The target is a Fur family transcriptional regulator from Aminiphilus. The binder, a nanobody, sits against the target helix that runs through F61, Y65, R66, L69 and E73, and reaches the neighboring strand and loop from Q79 to S87. All structures here are models, so every effect on binding is a prediction, not a measurement.

Target sequence: MTDDMVRERVEAYLQLLRERGCRLTEQRRIIIETLLENAEASVSVRDLAAKVHEKDASVGFATVYRTLLILEEMDILHQTNLGEGFSRFVLSEKGVHVHVRCRVCGAVTRLEQEDAKEKILEEWVAEKGFSLVPQSVQLAGICEECRRAGRREEDASPGPAFCDRAGPMRPFCRRRRFRGEFA

Starting nanobody: QVQLQESGGGLVQAGGSLRLSCAASGNTSGIRFWGWYRQAPGKERELVAGIDNNGYTYYADSVKGRFTISRDNAKNTVYLQMNSLKPEDTAVYYCAVIARRGGRRGSFDDYWGQGTQVTVSS

In silico complex, binder last:
Amino acid sequence: MTDDMVRERVEAYLQLLRERGCRLTEQRRIIIETLLENAEASVSVRDLAAKVHEKDASVGFATVYRTLLILEEMDILHQTNLGEGFSRFVLSEKGVHVHVRCRVCGAVTRLEQEDAKEKILEEWVAEKGFSLVPQSVQLAGICEECRRAGRREEDASPGPAFCDRAGPMRPFCRRRRFRGEFA
Amino acid sequence: QVQLQESGGGLVQAGGSLRLSCAASGNTSGIRFWGWYRQAPGKERELVAGIDNNGYTYYADSVKGRFTISRDNAKNTVYLQMNSLKPEDTAVYYCAVIARRGGRRGSFDDYWGQGTQVTVSS
Repeated sequence: MTDDMVRERVEAYLQLLRERGCRLTEQRRIIIETLLENAEASVSVRDLAAKVHEKDASVGFATVYRTLLILEEMDILHQTNLGEGFSRFVLSEKGVHVHVRCRVCGAVTRLEQEDAKEKILEEWVAEKGFSLVPQSVQLAGICEECRRAGRREEDASPGPAFCDRAGPMRPFCRRRRFRGEFA
Repeated sequence: QVQLQESGGGLVQAGGSLRLSCAASGNTSGIRFWGWYRQAPGKERELVAGIDNNGYTYYADSVKGRFTISRDNAKNTVYLQMNSLKPEDTAVYYCAVIARRGGRRGSFDDYWGQGTQVTVSS
């Protein structure tokens, strides 16, 4: 994205904020500009806040976070969760965002966007009656480094993330897998 | 609309631990972010740790690895476990939240507690 295209989009978003009654500040301009310069796929709040701070040391984490929440409420951003222990934000007008997290070491890799592969995903879920939510595609795997080192997060177990959402369903989670042998 | 009450501050020797609590009451359904802030004499208030409504956390570099934020949704309470305390951690600690104003979309306010003193002696 060129610098002129970024500036034009910054002004458009600032105008939208103004129309919604949000007070425009130089701090908000800097946050939005930094977001657009760095949000080709997704941006973590921590990384964005650090980059904003480099431009203006008076801008703190909470100011950045609040601005992102406002943009999310306007449907400019979507908050997503890649299992990294922190939130990311994705611009709603960008294509399909696919991330892969290593279940052993936690490393996250962003897959390159490809129109043909994105269409496959859209069509595949549509066969089952779903409309793809393009900002929230997450995959899990074991990265090459962990495989070479013999490191494992127990075999094919989907992991506690689903169980954590279920609250006190820990017994259910440990019985979820139906392999042929007793543990 | 949201009232916050901190507790758990006090005097502790360097290397010691404290656990701060912040209980929220009032209209808590709009809370999107819980933060612990601190302010030392003559310094600006700084965010030390935060947790969002999905459970994801943030820590300032100065406390990372020593402090842990957690949330009990049933009690509308967040905790700050502070370990390996240093004299430099001496400050008034404030709980604050970012919450949707009156439930209205696109409007957020900050709500603050009264603060609790933490003093770390050498």

Numbering is sequential along each chain. Edits are always in the binder, and each mutant is compared with the parent, the best design so far.

## Mutant 1: T57V

Does T57V improve the predicted affinity?

Result: No, it holds steady, and the parent stays. In CDR2, T57 only grazes the target's G85, and valine finds no lasting contact. The pose shifts, and binder Y56 trades the target's N81 and G85 for F61 with no apparent net benefit.

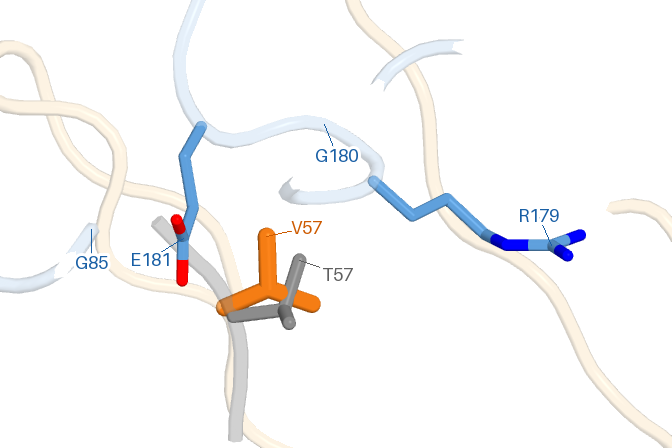
T57V near the target's G85 and R179 to E181, with the old side chain gray, the new one orange and target residues blue. Only one of the repeated predictions is pictured each time, with dashes for its possible hydrogen bonds; the description keeps to bonds found in a majority of the models.

## Mutant 2: Y58E

How would you describe the predicted impact of Y58E on binding?

Result: Positive, most likely, and this mutant becomes the parent. CDR2's Y58 rests on the target's F61, whereas glutamate only brushes V45, R46, F61, F86 and S87. Elsewhere, binder I98 gains packing on the target's A62 and Y65, and binder R105 loses its salt bridge to D75. A negative charge may suit the neighborhood of the target's R46, though no direct bond shows this.

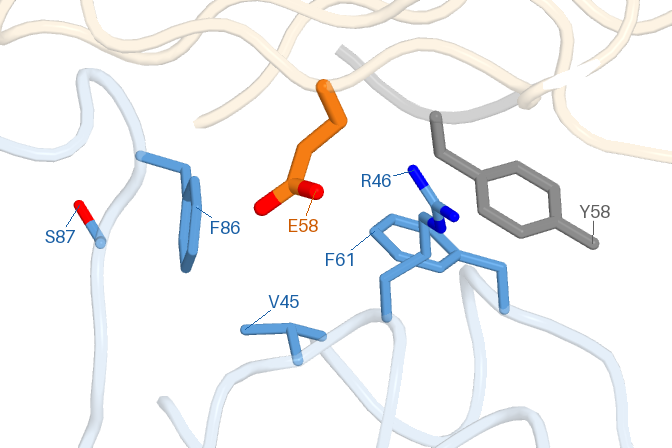
Y58E beside the target's V45, R46, F61, F86 and S87.

## Mutant 3: Y59V

Is Y59V expected to weaken or strengthen binding?

Result: Neither, and the parent stays. Y59 in CDR2 hardly reaches the target's R46, while V59 hydrogen-bonds to it through the binder's backbone. Such a bond needs no particular side chain.

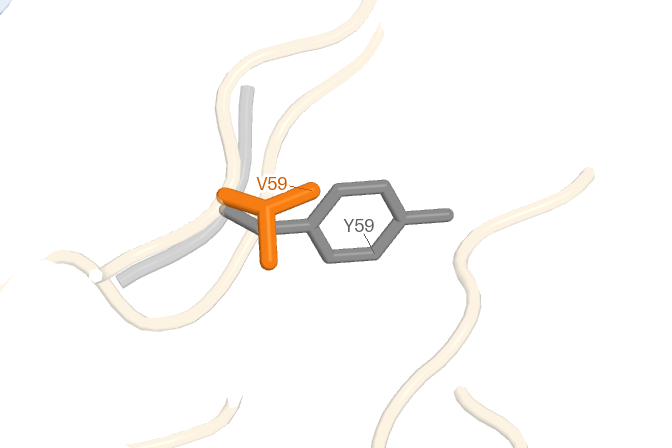
Y59V, with no target residue close enough to draw.

## Mutant 4: R105W

Is predicted binding better after R105W, or not?

Result: Not better; it is about the same, and the edit is dropped. In this parent, CDR3's R105 only skims the target's E73, and tryptophan makes no stable contact, so there seems little to lose.

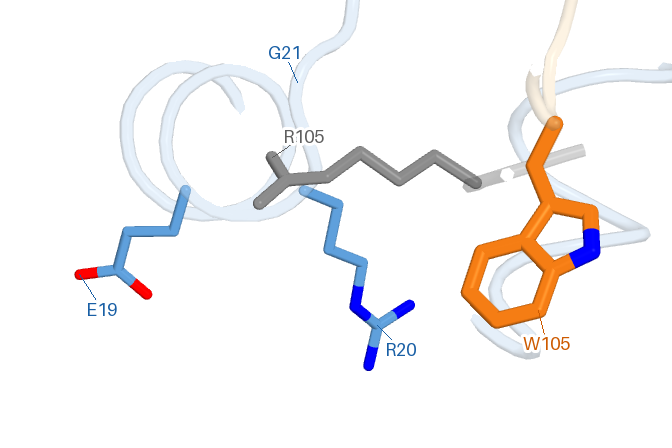
R105W with the target's E19, R20 and G21.

## Mutant 5: F33M+G55V+R100K

Does F33M+G55V+R100K do anything to predicted binding?

Result: Yes, it weakens it greatly, and the parent stays. In the parent, CDR1's F33 lies against the target's aromatic F61 and Y65, CDR3's R100 pairs with the target's E73, and CDR2's G55 has no lasting contact. The mutant cannot be placed reliably. Losing the aromatic ring is a plausible cause, but a shorter cation or a stiffer CDR2 turn could also contribute.

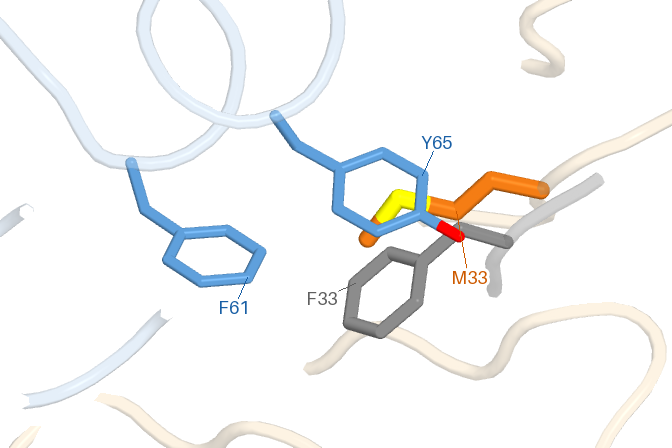
F33M with the target's F61 and Y65.

## Mutant 6: N54L+E58Y

Is modeled binding enhanced by N54L+E58Y?

Result: No, it is diminished, and both edits are dropped. CDR2 position 54 just grazes the target's Q79 as either residue, and the restored Y58 returns to the target's F61. The decline agrees with the earlier preference for E58, although leucine may share the blame.

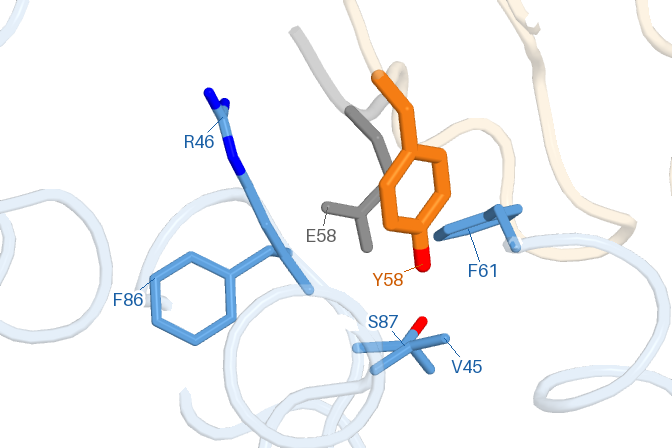
E58Y beside the target's V45, R46, F61, F86 and S87.

## Mutant 7: N54R+G106F

Could you tell me whether N54R+G106F improves the predicted affinity?

Result: Yes, it improves, and both edits are carried forward. The pose shifts, and where N54 only brushed the target's Q79, arginine packs against it, hydrogen-bonds to it and forms a salt bridge with E72. In CDR3, F106 keeps glycine's backbone hydrogen bond to the target's E73 and adds a ring against R20, C22, I70, E73 and M74. Covering this partly nonpolar patch probably helps, but the two edits cannot be separated here.

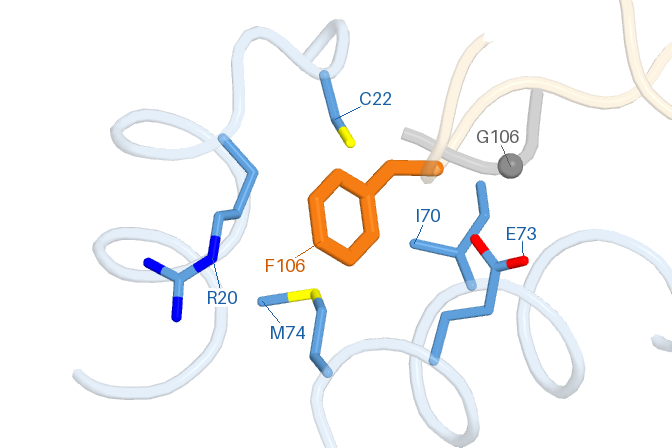
G106F among the target's R20, C22, I70, E73 and M74.

## Mutant 8: F106Y+F108Y

What impact is F106Y+F108Y expected to have on binding?

Result: Negligible, most likely, so the parent stays. In a shifted pose, Y106 keeps the target's R20, E73 and M74 but lets go of C22 and I70. Also in CDR3, Y108 still lies on the target's R66, L69 and I70, and hydrogen-bonds to E73 instead of packing on it. The rings remain, and the added hydroxyls appear tolerable.

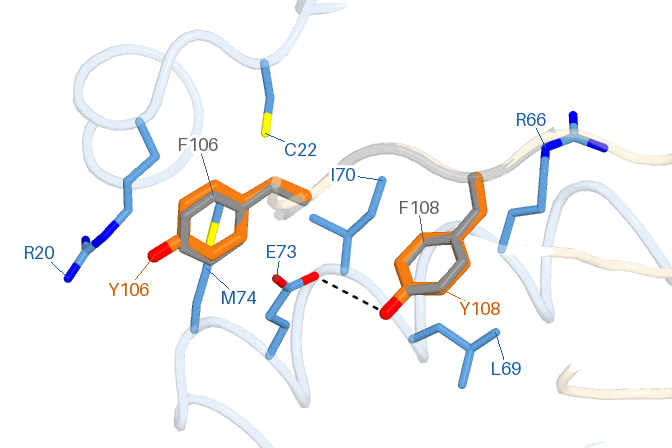
F106Y+F108Y with the target's R20, C22, R66, L69, I70, E73 and M74.

## Mutant 9: F106N

Does F106N weaken or strengthen predicted binding?

Result: It weakens it, and F106 is kept. Asparagine retains the backbone bond to the target's E73 and touches C22 and I70, but loses the packing on R20, E73 and M74. This lone edit suggests that the patch prefers a larger, more hydrophobic side chain.

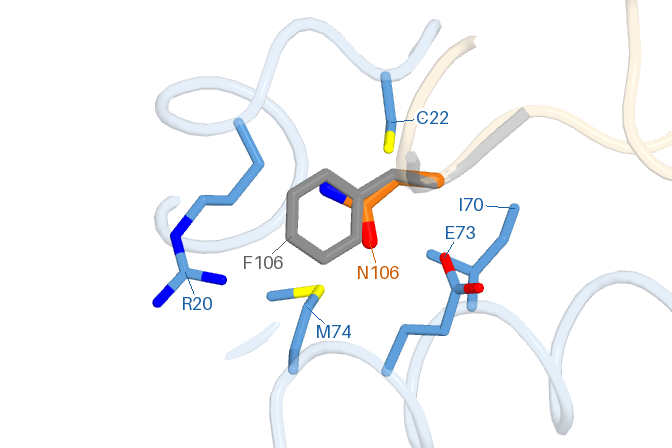
F106N among the target's R20, C22, I70, E73 and M74.

## Mutant 10: R32P+F33A+F108L

Is binding expected to be better after R32P+F33A+F108L?

Result: No, it is far worse, and the parent stays. In the parent, CDR1's R32 rests on the target's L69, F33 on F61 and Y65, and F108 on R66, L69, I70 and E73. The mutant has no trustworthy pose. Shrinking these side chains probably strips the binder's hold on the helix, and proline may distort CDR1, but no single edit can be blamed.

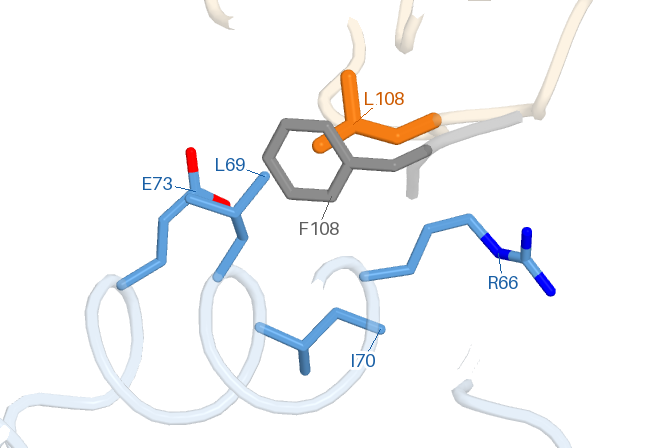
F108L, laid onto the parent's pose, with the target's R66, L69, I70 and E73.

## Mutant 11: S29A

Does S29A do anything at all to modeled binding?

Result: Not really, and it is not kept. Neither serine nor alanine at this CDR1 position engages the target steadily, so the hydroxyl seems dispensable.

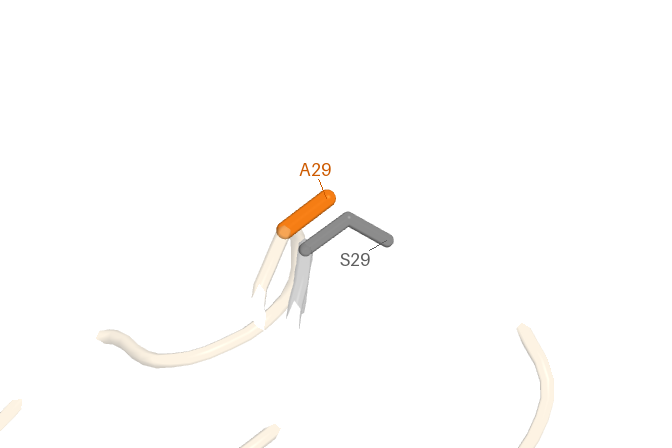
S29A, with no target residue near enough to show.

## Mutant 12: N53E

Is predicted binding enhanced by N53E?

Result: No, it is essentially unaltered, and the parent stays. This CDR2 position has no lasting target contact before or after, leaving the new charge without a partner.

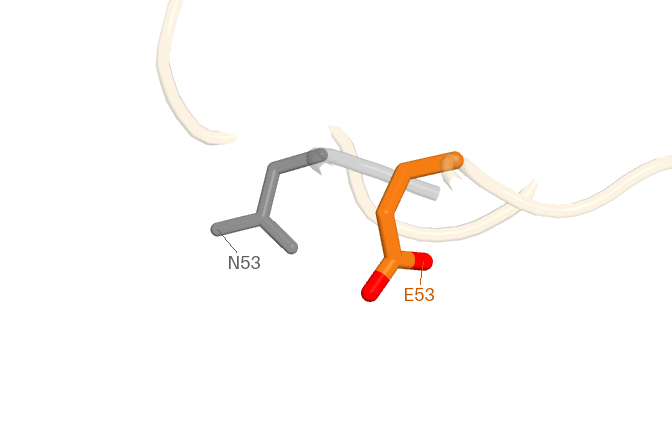
N53E, with no target residue within drawing range.

## Mutant 13: R54N+T57E+I98V

Does R54N+T57E+I98V improve the computed affinity?

Result: No, it drops, and the parent stays. N54 gives up arginine's bonds to the target's E72 and Q79. The backbone hydrogen bond between T57 and the target's G85 also goes, with E57 merely skimming G85 and F86. In CDR3, V98 packs on the target's A62, Y65 and R66 as isoleucine does. The pose shifts, and binder Y37 leaves the target's F61. The lost CDR2 bonds may explain the drop, but no edit is isolated.

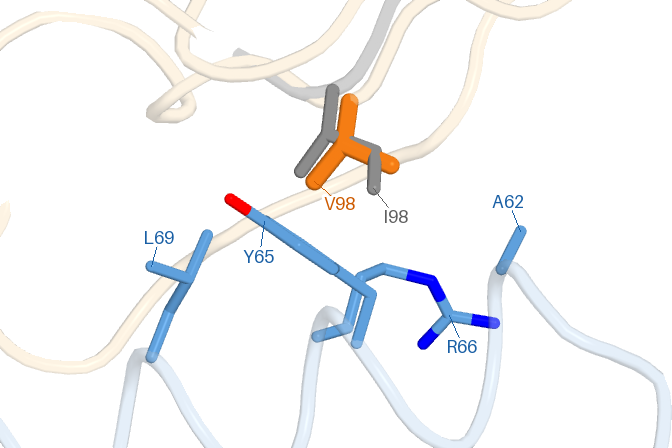
I98V with the target's A62, Y65, R66 and L69.

## Mutant 14: D52N+Y56W+S107R

How would you describe the modeled impact of D52N+Y56W+S107R?

Result: Positive, most likely, and this mutant becomes the parent. In CDR2, N52 keeps aspartate's hydrogen bond to the target's Q79 and adds one to S87. Tryptophan's broader ring extends Y56's packing on the target's N81 and F86 to Q79, T80 and S87. In CDR3, S107 has no steady partner, whereas R107 hydrogen-bonds to the backbone of the target's R20 and G21.

Binder E58 also gains a bond to the backbone of the target's S87, while binder R54 loses its bonds to E72 and Q79, and binder Y37 leaves F61. Wider coverage of the strand and loop may outweigh those losses, though the edits share the credit.

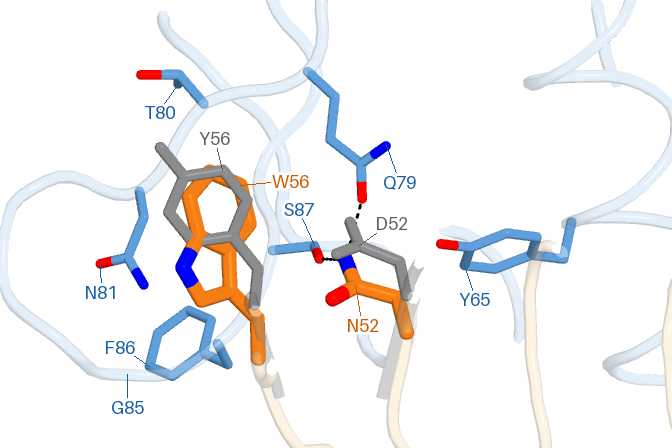
Y56W and D52N with the target's Y65, Q79, T80, N81, G85, F86 and S87.

## Mutant 15: R105P+R107S

Is R105P+R107S predicted to weaken or strengthen binding?

Result: Neither; it is steady, and the parent stays. Both arginines lose their hydrogen bonds to the target's backbone, R105 at E73 and R107 at R20 and G21. Their replacements only graze the target's E73. These bonds seem to add little, which points toward the CDR2 edits as the source of the previous gain.

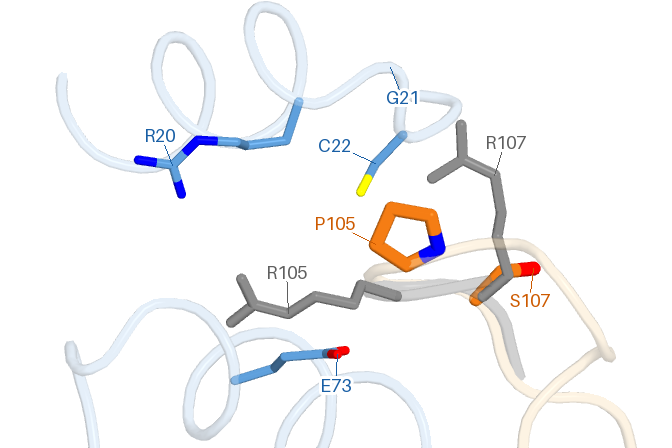
R107S and R105P with the target's R20, G21, C22 and E73.

## Mutant 16: F106L+R107G

Is modeled binding better after F106L+R107G, or not?

Result: Not better; it is about unchanged, and neither edit is kept. L106 packs on the target's R20 but loses M74 and both the packing and backbone bond at E73. G107 gives up arginine's bonds and just brushes the target's I70, while binder R32 leaves L69. The contacts do not explain why so little changes, but leucine may supply hydrophobic bulk that asparagine lacks.

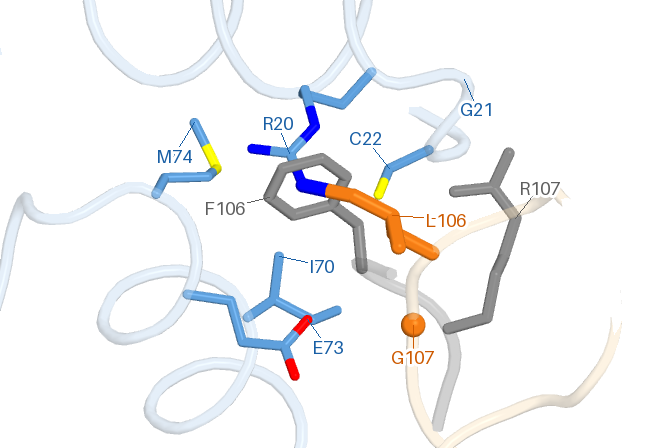
F106L+R107G with the target's R20, G21, C22, I70, E73 and M74.

## Mutant 17: D110K

Does D110K do anything to predicted binding?

Result: Yes, it weakens it, and D110 is kept. This CDR3 aspartate forms a salt bridge with the target's R66. With lysine, the binder takes a different pose and pairs with the target's E19 instead. Reversing the charge probably disfavors the original fit, and the new bridge does not make up for it.

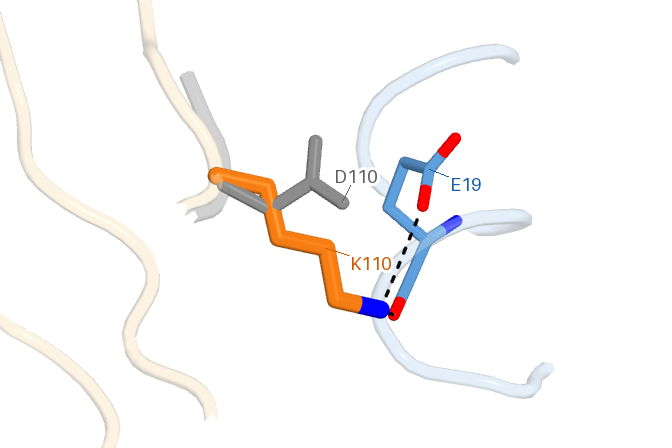
D110K and the target's E19, with the parent laid onto the new pose.

## Mutant 18: I98F

Is binding predicted to be enhanced by I98F?

Result: No, it is greatly diminished, and I98 is kept. Phenylalanine packs on the same target residues as isoleucine, A62, Y65 and R66, so the contacts alone do not explain the loss. The ring may be too bulky for the space against the helix.

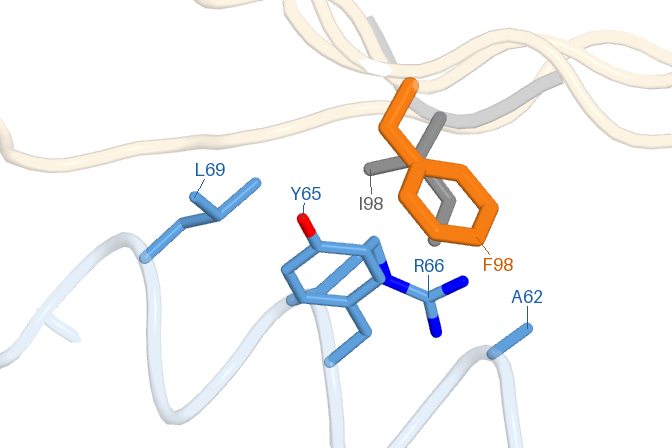
I98F with the target's A62, Y65, R66 and L69.

## The final design

The best design overall is mutant 14, which carries D52N+N54R+Y56W+Y58E+G106F+S107R. Its modeled interface is confident, and it is predicted to bind far better than the starting nanobody.

Final nanobody: QVQLQESGGGLVQAGGSLRLSCAASGNTSGIRFWGWYRQAPGKERELVAGINNRGWTEYADSVKGRFTISRDNAKNTVYLQMNSLKPEDTAVYYCAVIARRGGRRFRFDDYWGQGTQVTVSS

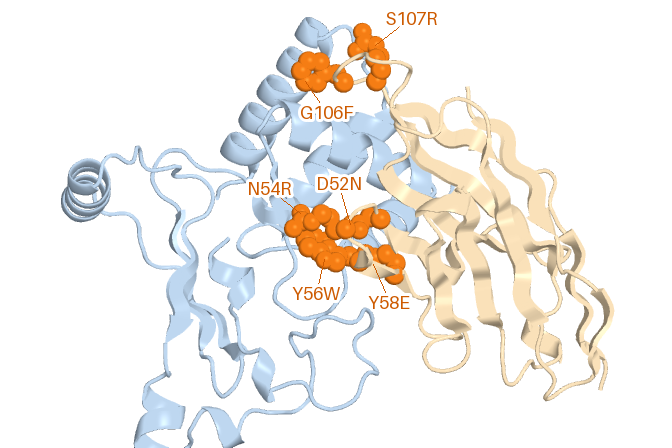
The final complex, with the target pale blue, the binder pale orange and the side chains that differ from the start as orange spheres.

## What this target wants

Along the target's helix, the predictions favor aromatic rings at binder positions 33 and 108, covering F61 and Y65 on one side and R66 to E73 on the other. Between them, position 98 suits a compact aliphatic residue such as isoleucine. Position 106 does best with hydrophobic bulk near the target's R20 and M74: phenylalanine serves, and tyrosine and leucine are tolerated in the combinations tried.

Around this core, the models favor an acid at binder position 110 facing the target's R66 and glutamate at 58 near R46, and they retain binder R32 and R100 opposite E72 and E73. On the target's strand and loop, they favor W56 together with the hydrogen-bonding N52. Binder R54 arrives in an improved mutant, but its bonds do not persist, and positions 29, 53, 59, 105 and 107 appear forgiving.

The predictions argue against phenylalanine at binder position 98, a small polar residue at 106, a positive charge at 110, and combinations that remove the ring at 33.